Target, a sulfurtransferase TusA family protein from an Anaerolineae bacterium: MANIEITFEKIWETDTWYDAGDKGCAEGPIQEIAAIMRELGPGQTLEIHATDPTVRIDLPAWARLTGHEVVEEREHHYLLRRGDF

Starting nanobody, numbered sequentially rather than by an antibody scheme: QVQLQESGGGLEQAGDSLRLSCAASGLLFRYNDFGWFRQAPGKEREFVAYISANGGDTYYTNSVKGRFTISRDNAKNTVYLQMNSLKPEDTAVYYCARLNRGRYVDEEEEYNYWGQGTQVTVSS

Predicted structure:
């Protein structure tokens, strides 16, 4: 069977997926990520693809402030887990 | 709990059209990708079509290109497969499935939730 490849690989088994593209957290993605996290139940997960280098610093900081957790980072992918509240 | 339920199958004549629906529950529909697969009697299950979460990317197996259209309605949490110009070789049980992970959307191993299937039969 021929392989049919999508643009961005989903690398974890997560409940949701979000592509921030090349935008930094302040350019809109953080509002969308926050909305997704409110829809998730405690401990559920979101995979984020983001290529802007500032996300590496800004996303974990945001997660700490809001009670969530960046569980793993691999190159341009971030595994985010909803807090238990 | 994630549930996918196909509907809309039936008995058709060659050349007819038919629309399948896949109702999804237990997940955040608009943040998930879906595919349609089919299994004819005595054959392996094969990929038919895929649609991305944002609806912007669709892919089809070669034998259905130009005849089948996958679509989604986020308000109804439903994926559709419009099947036009039906042929007897389209006879199969059709399954919808949720993409779990990976990059090759035509491989069934990358899907982790499946519907029960709906039978489509096309007579010559």
């Amino acid at each position: 069977m021929a392989n049919i490849e999508i643009t961005f690989e989903k690398i974890w088994e997560t409940d949701t997926w979000y592509d921030a593209g090349d935008k930094g957290c302040a350019e809109g993605p953080i509002q969308e990520i926050a909305a997704i996290m409110r829809e998730l139940g405690p401990g559920q997960t979101l995979e984020i693809h983001a290529t802007d280098p500032t996300v590496r610093i800004d996303l974990p900081a945001w997660a700490r402030l809001t009670g969530h957790e960046v569980v793993e980072e691999r190159e341009h992918h971030y595994l985010l887990r909803r807090g238990d509240f | 709990q994630v549930q996918l339920q196909e509907s809309g199958g039936g008995l058709e004549q060659a050349g007819d059209s038919l629309r399948l629906s896949c109702a999804a529950s237990g997940l955040l529909f608009r943040y998930n990708d879906f595919g349609w697969f089919r299994q004819a009697p005595g054959k392996e299950r094969e990929f038919v079509a895929y649609i991305s979460a944002n609806g912007g990317d669709t892919y089809y197996t070669n034998s259905v290109k130009g005849r089948f259209t996958i679509s989604r309605d986020n308000a109804k949490n439903t994926v559709y497969l419009q099947m036009n110009s039906l042929k007897p070789e389209d006879t199969a049980v059709y399954y919808c499935a949720r993409l779990n992970r990976g990059r090759y959307v035509d491989e069934e191993e990358e899907y982790n939730y499946w519907g029960q299937g709906t039978q489509v039969t096309v007579s010559s």

All structures and binding effects described here were predicted by computation, and none was measured.

## Variant 1: V105N

Val105, in the binder's CDR3, paired its backbone with target Ile4 and packed against target Ile4 and Ile6. Should V105N be adopted, the prediction ran, the target would be held far more weakly. No reliable binding mode emerged. Asparagine is close to valine in size, so the likely problem was a polar amide placed against two hydrophobic side chains. The starting design remained the incumbent.

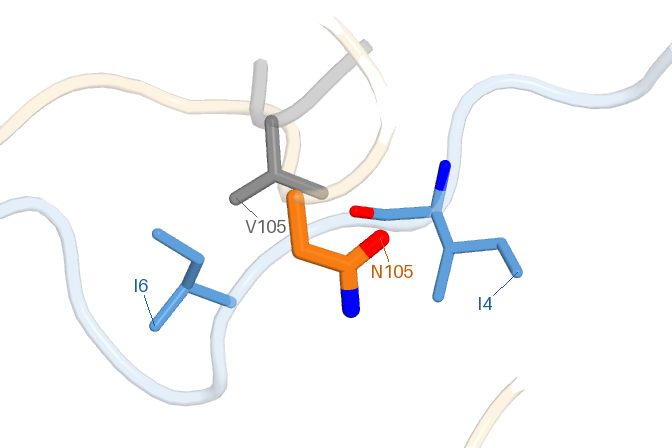
V105N beside target Ile4 and Ile6, with the old side chain in gray, the new one in orange and target residues in blue. In every panel, a dashed line is a polar contact in that particular model; the description keeps to bonds found in a majority of the models.

## Variant 2: D33L

Asp33, in the binder's CDR1, formed a salt bridge with target Lys10. In the calculations, D33L appeared to boost binding. Leu33 packed against target Lys10 and Trp17. Elsewhere, binder Asn100 gained a backbone hydrogen bond to Lys10, while binder Leu99 stopped packing on it. Covering the lysine's aliphatic stem and the tryptophan ring was probably worth more than the charge pair. This variant became the incumbent.

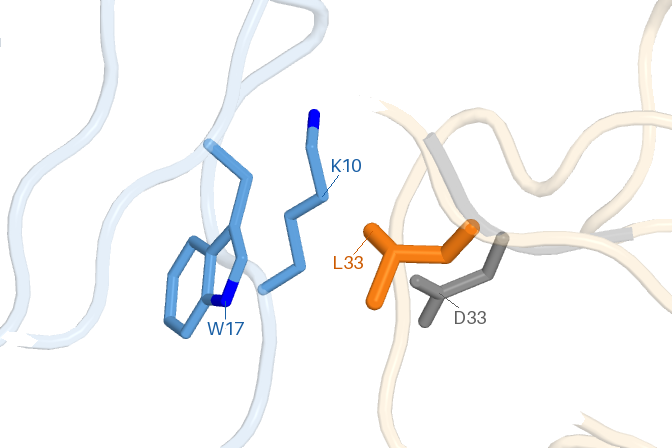
D33L with target Lys10 and Trp17.

## Variant 3: L33N

The binder's new Leu33 rested against target Lys10 and Trp17. The predicted result for L33N was a large setback. Asn33 only grazed those residues, apparently supplying neither leucine's nonpolar surface nor the charge of the original aspartate. Leucine was kept.

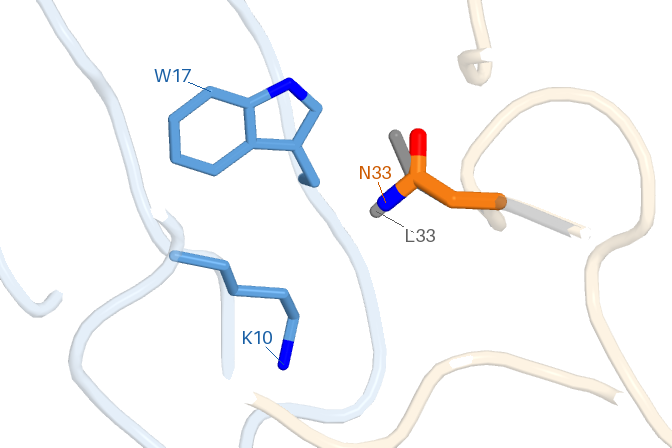
L33N with target Lys10 and Trp17.

## Variant 4: E108P

Glu108, in the binder's CDR3, had no persistent contact with the target. When E108P was introduced, the modelled complex was tighter. Pro108 made no lasting contact either, so the contacts did not explain the gain. Proline may have stiffened the loop, or removing a negative charge may have helped against an acidic target. The incumbent now carried D33L and E108P.

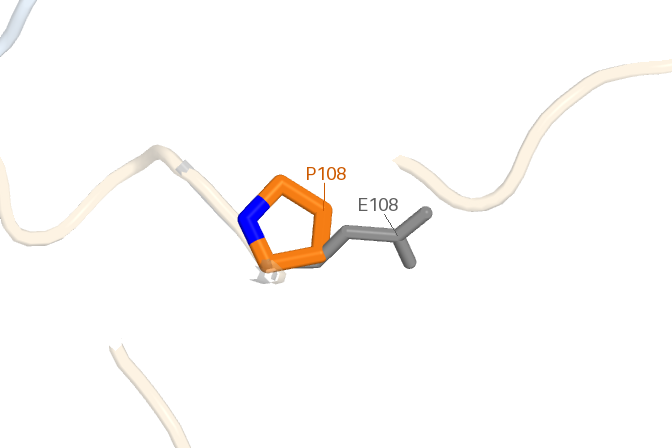
E108P, with no target residue close enough to be drawn.

## Variant 5: R30H

Binder Arg30, in CDR1, formed a salt bridge with target Glu32 in the incumbent, having paired with Glu39 in the starting design. With R30H in place, predicted binding fell. His30 kept no regular contact with the target, and binder Arg98 no longer lay close to the like charge of target Lys10. Histidine, shorter and mostly neutral, probably could not pair with the glutamates of this target helix. The incumbent stood.

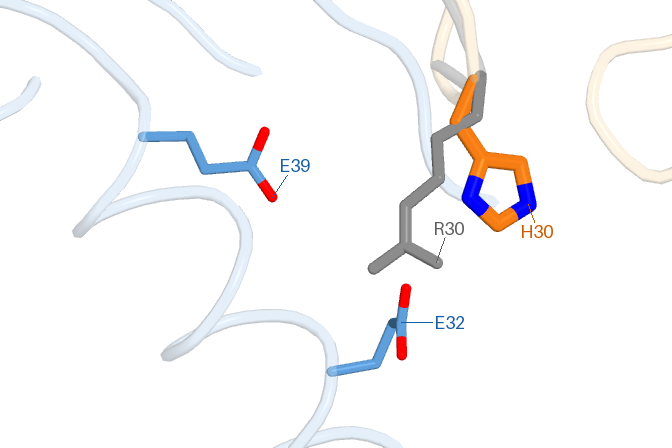
R30H with target Glu32 and Glu39.

## Variant 6: R103F

Binder Arg103, in CDR3, packed against target Glu5 and Glu9, formed salt bridges with both, and shared a backbone hydrogen bond with target Ile6. Under R103F, computed affinity went down sharply. Phe103 still lay against the glutamates, but the salt bridges and the backbone bond were gone. Packing alone seemed a poor replacement for charge at this acidic patch, and arginine was retained.

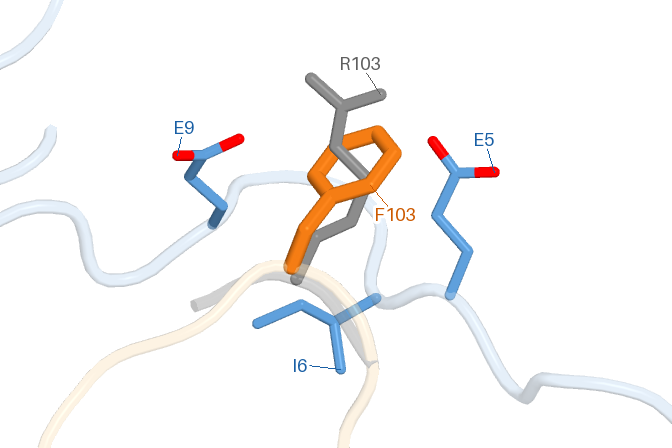
R103F with target Glu5, Ile6 and Glu9.

## Variant 7: D106R

Binder Asp106, in CDR3, packed on target Asn3 and Ile4 and hydrogen-bonded to the Ile4 backbone. If D106R were adopted, the model indicated, the grip on the target would be much weaker. Arg106 formed a salt bridge with target Glu5 in place of the aspartate's contacts. Binder Tyr31 also lost a hydrogen bond to target Glu32, and binder Leu33 and Phe47 came away from target Lys10 and Ile4, respectively. The new charge pair apparently could not make up for a lost backbone anchor and a wider loosening. The substitution was dropped.

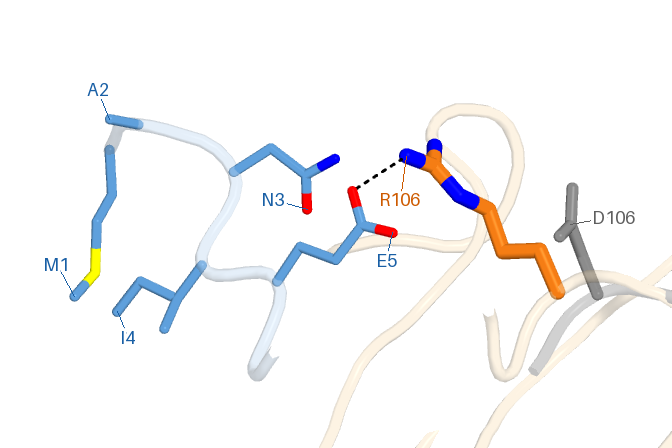
D106R with the target's N-terminal stretch, Met1 to Glu5.

## Variant 8: L28A

Binder Leu28, in CDR1, packed against target Thr16, Glu39 and Leu40. According to the predictions, L28A severely compromised binding. The variant could not be placed on the target with confidence. Alanine's methyl group was presumably too small to fill the space between the target's strand and helix. Leu28 stayed.

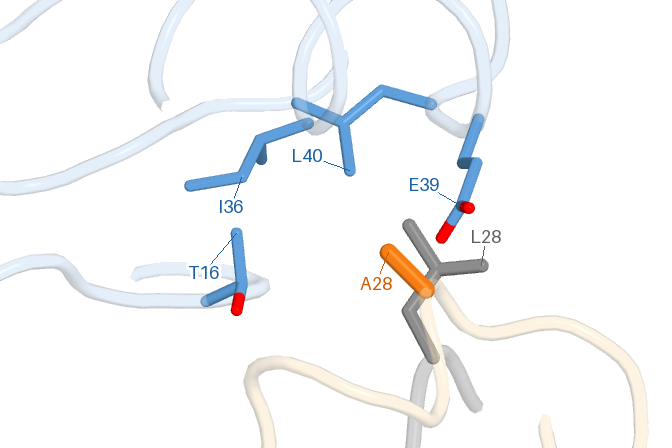
L28A with target Thr16, Ile36, Glu39 and Leu40.

## Variant 9: R98L

Binder Arg98, in CDR3, hydrogen-bonded to the backbone of target Thr14 but also sat near the positive charge of target Lys10. In summary, R98L was a major predicted setback. No trustworthy complex was obtained. Leucine's side chain cannot donate a hydrogen bond, and that loss may have outweighed any relief from charge repulsion. The incumbent was unchanged.

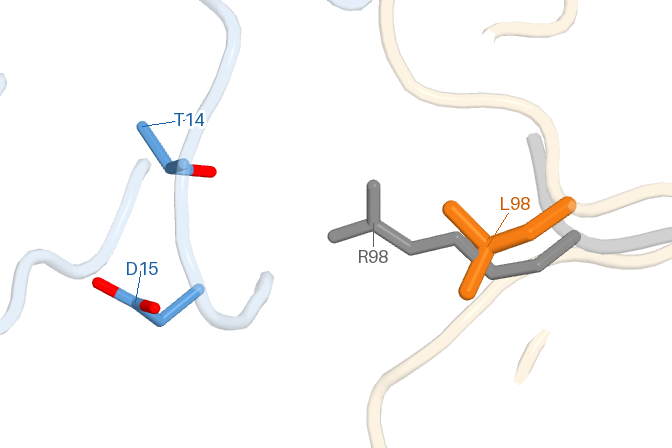
R98L with target Thr14 and Asp15.

## Variant 10: R98P

The same binder arginine, bonded to the target's Thr14 backbone and close to its Lys10, was next replaced with proline. When R98P was introduced, the computed complex was far weaker. Again the binding mode was uncertain. Proline may have strained the base of CDR3, but since leucine also fared badly, the simpler inference was that arginine's reach and hydrogen bonding mattered. Arg98 was kept.

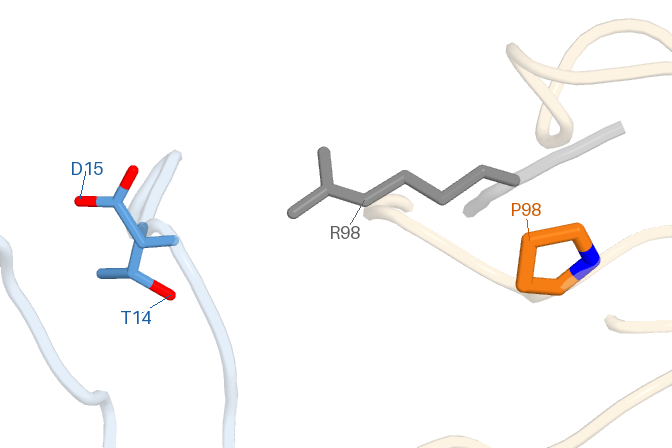
R98P with target Thr14 and Asp15.

## Variant 11: L33N

Binder Leu33, still packed on target Lys10 and Trp17, was changed to asparagine again, this time alongside Pro108. With L33N in place, modelled binding fell steeply. Asn33 once more made only glancing contact with either residue, supporting the idea that this site rewarded a nonpolar side chain. The incumbent kept its leucine.

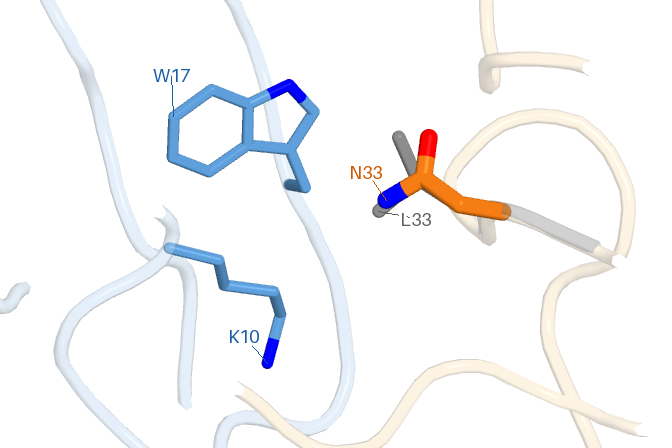
L33N with target Lys10 and Trp17.

## Variant 12: R103H

Binder Arg103 bridged target Glu5 and Glu9 while its backbone paired with target Ile6. Under R103H, predicted affinity went down. His103 preserved the packing and the backbone bond and hydrogen-bonded to Glu5, but formed no salt bridge. Binder Arg98 also ceased to lie near target Lys10. The loss was smaller than with phenylalanine, suggesting that a polar ring recovered part of what a full positive charge provided. Arginine remained.

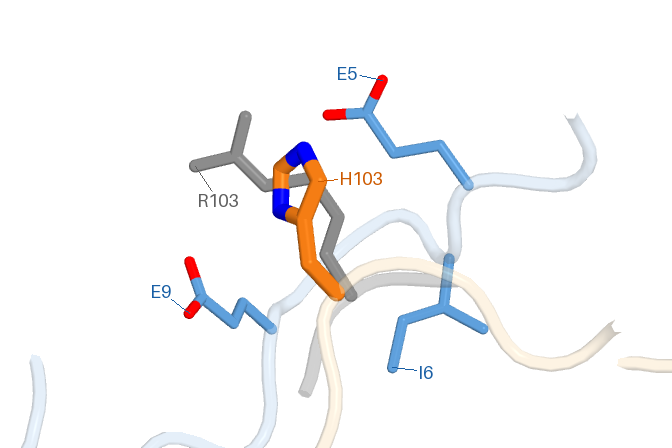
R103H with target Glu5, Ile6 and Glu9.

## Variant 13: N100D

Binder Asn100, in CDR3, packed against and hydrogen-bonded to target Glu13, with a backbone hydrogen bond to target Lys10. Were N100D adopted, the target would be held much less tightly, by the model's estimate. Asp100 kept the packing and the backbone bond, but the hydrogen bond to Glu13 gave way to a close approach of two negative charges. With shape nearly unchanged, repulsion in place of a donor was the likely cause. The variant was set aside.

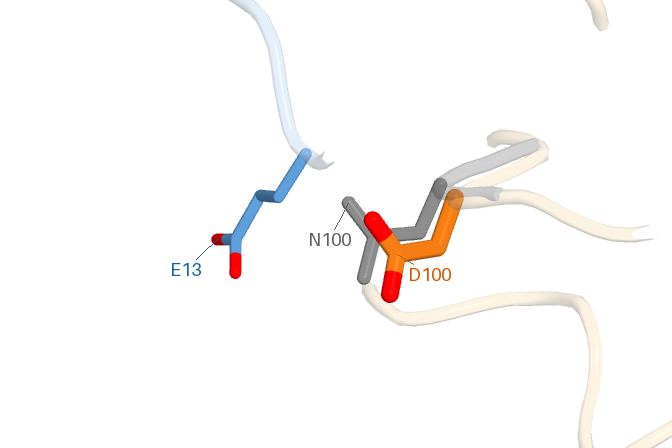
N100D with target Glu13.

## Variant 14: Y59P

Binder Tyr59, in CDR2, packed against target Ile4 and Ile6 in the incumbent. In the modelling, Y59P appeared to strengthen binding. Pro59 packed on Ile4 alone, while nearby binder Asp57 gained a hydrogen bond to the backbone of target Thr7. The smaller, more rigid residue may have let CDR2 settle against the target's main chain. Y59P joined D33L and E108P in the incumbent.

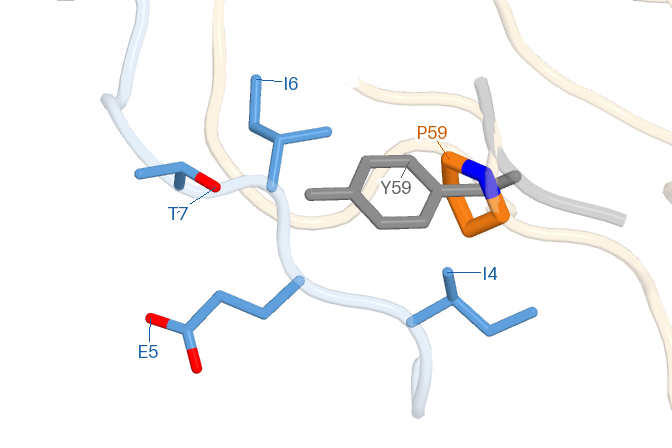
Y59P with target Ile4, Glu5, Ile6 and Thr7.

## Variant 15: Y50M

Binder Tyr50, also in CDR2, packed against target Ile6. The computed verdict on Y50M was a large setback. Met50 still touched Ile6, and binder Arg101 gained a salt bridge with target Glu13. However, binder Leu33 lost its packing on target Lys10, and binder Asp57 and Arg103 lost their hydrogen bonds to the backbones of target Thr7 and Ile6, respectively. The aromatic ring may have braced neighbouring loops in a way flexible methionine could not. Tyrosine was retained.

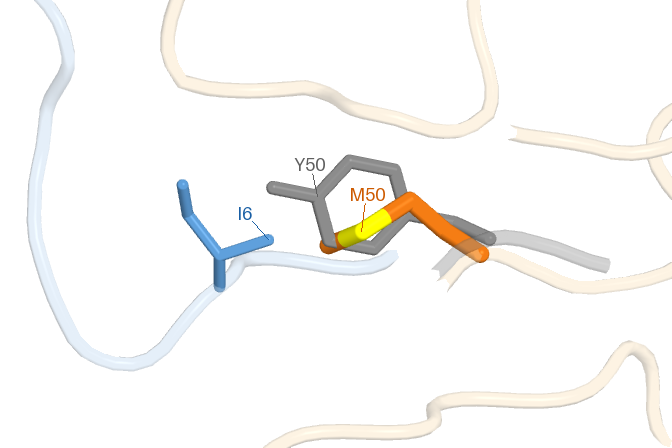
Y50M with target Ile6.

## Variant 16: L28R

Binder Leu28 lay against target Thr16, Glu39 and Leu40. When L28R was introduced, the predicted complex was much weaker. Although Glu39 offered a possible charge partner, no dependable binding geometry was found. Together with the alanine result, this suggested a need for a medium-sized hydrophobic side chain. The incumbent stood.

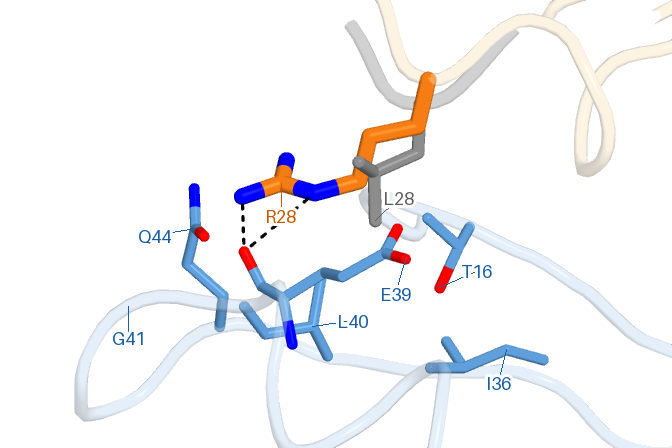
L28R with target Thr16, Ile36, Glu39, Leu40, Gly41 and Gln44.

## Variant 17: D106R

In the incumbent carrying Pro59, binder Asp106 hydrogen-bonded to the backbones of target Asn3 and Ile4 and packed on Ile4. With D106R in place, computed binding dropped sharply. This time Arg106 found no stable partner. Binder Arg101 gained a salt bridge with target Glu13, but binder Tyr31, Phe47 and Asp57 lost their packing on target Glu32, packing on Ile4 and bond to the Thr7 backbone, respectively. Both tests pointed to the value of a short hydrogen-bond acceptor here, and aspartate was kept.

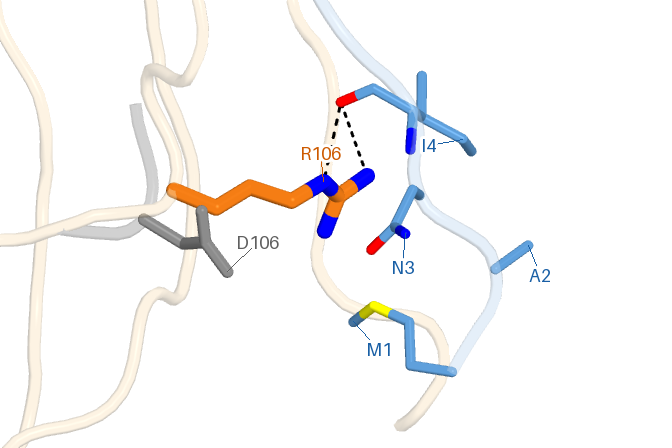
D106R with target Met1, Ala2, Asn3 and Ile4.

## The final design

The best design carried D33L, Y59P and E108P. It was predicted to bind far better than the starting nanobody, with a confidently modelled interface.

Final sequence: QVQLQESGGGLEQAGDSLRLSCAASGLLFRYNLFGWFRQAPGKEREFVAYISANGGDTPYTNSVKGRFTISRDNAKNTVYLQMNSLKPEDTAVYYCARLNRGRYVDEPEEYNYWGQGTQVTVSS

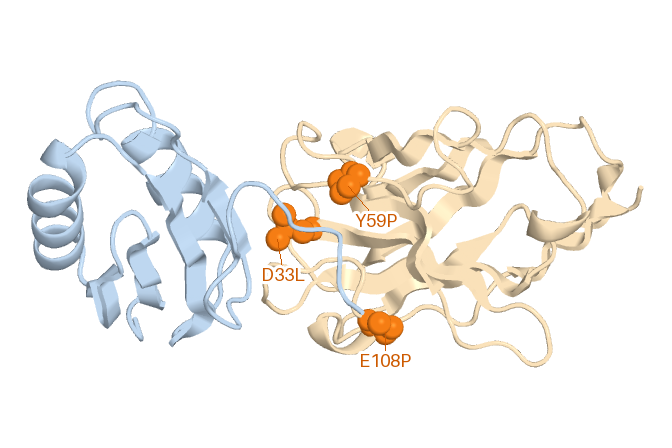
The whole final complex, with the target in pale blue, the binder in pale orange and side chains that differ from the start as orange spheres.

## What the target wants from a binder

Along the target's N-terminal stretch, the predictions favored backbone pairing supported by nonpolar packing. Binder Val105 and aromatic Tyr50 covered target Ile4 and Ile6, Asp106 bonded to the main chain, and compact Pro59 was preferred to tyrosine. Hydrophobic side chains were also favored at binder position 28, against target Thr16, Glu39 and Leu40, and at 33, against target Lys10 and Trp17. Leucine served at both.

The polar sites favored arginine at binder position 103 for target Glu5 and Glu9, at 30 for target Glu32, and at 98 for the backbone of target Thr14 and Asp15. Binder position 100 suited a neutral hydrogen-bond donor facing target Glu13. Proline was favored at 108, without any steady contact.

The predictions argued against polar or undersized residues at the hydrophobic sites, methionine in place of the ring at 50, neutral replacements for those three arginines, and a negative charge beside target Glu13. Despite the target's acidity, they also disfavored arginine at binder positions 28 and 106, where it displaced a close-fitting hydrophobic residue or a backbone anchor.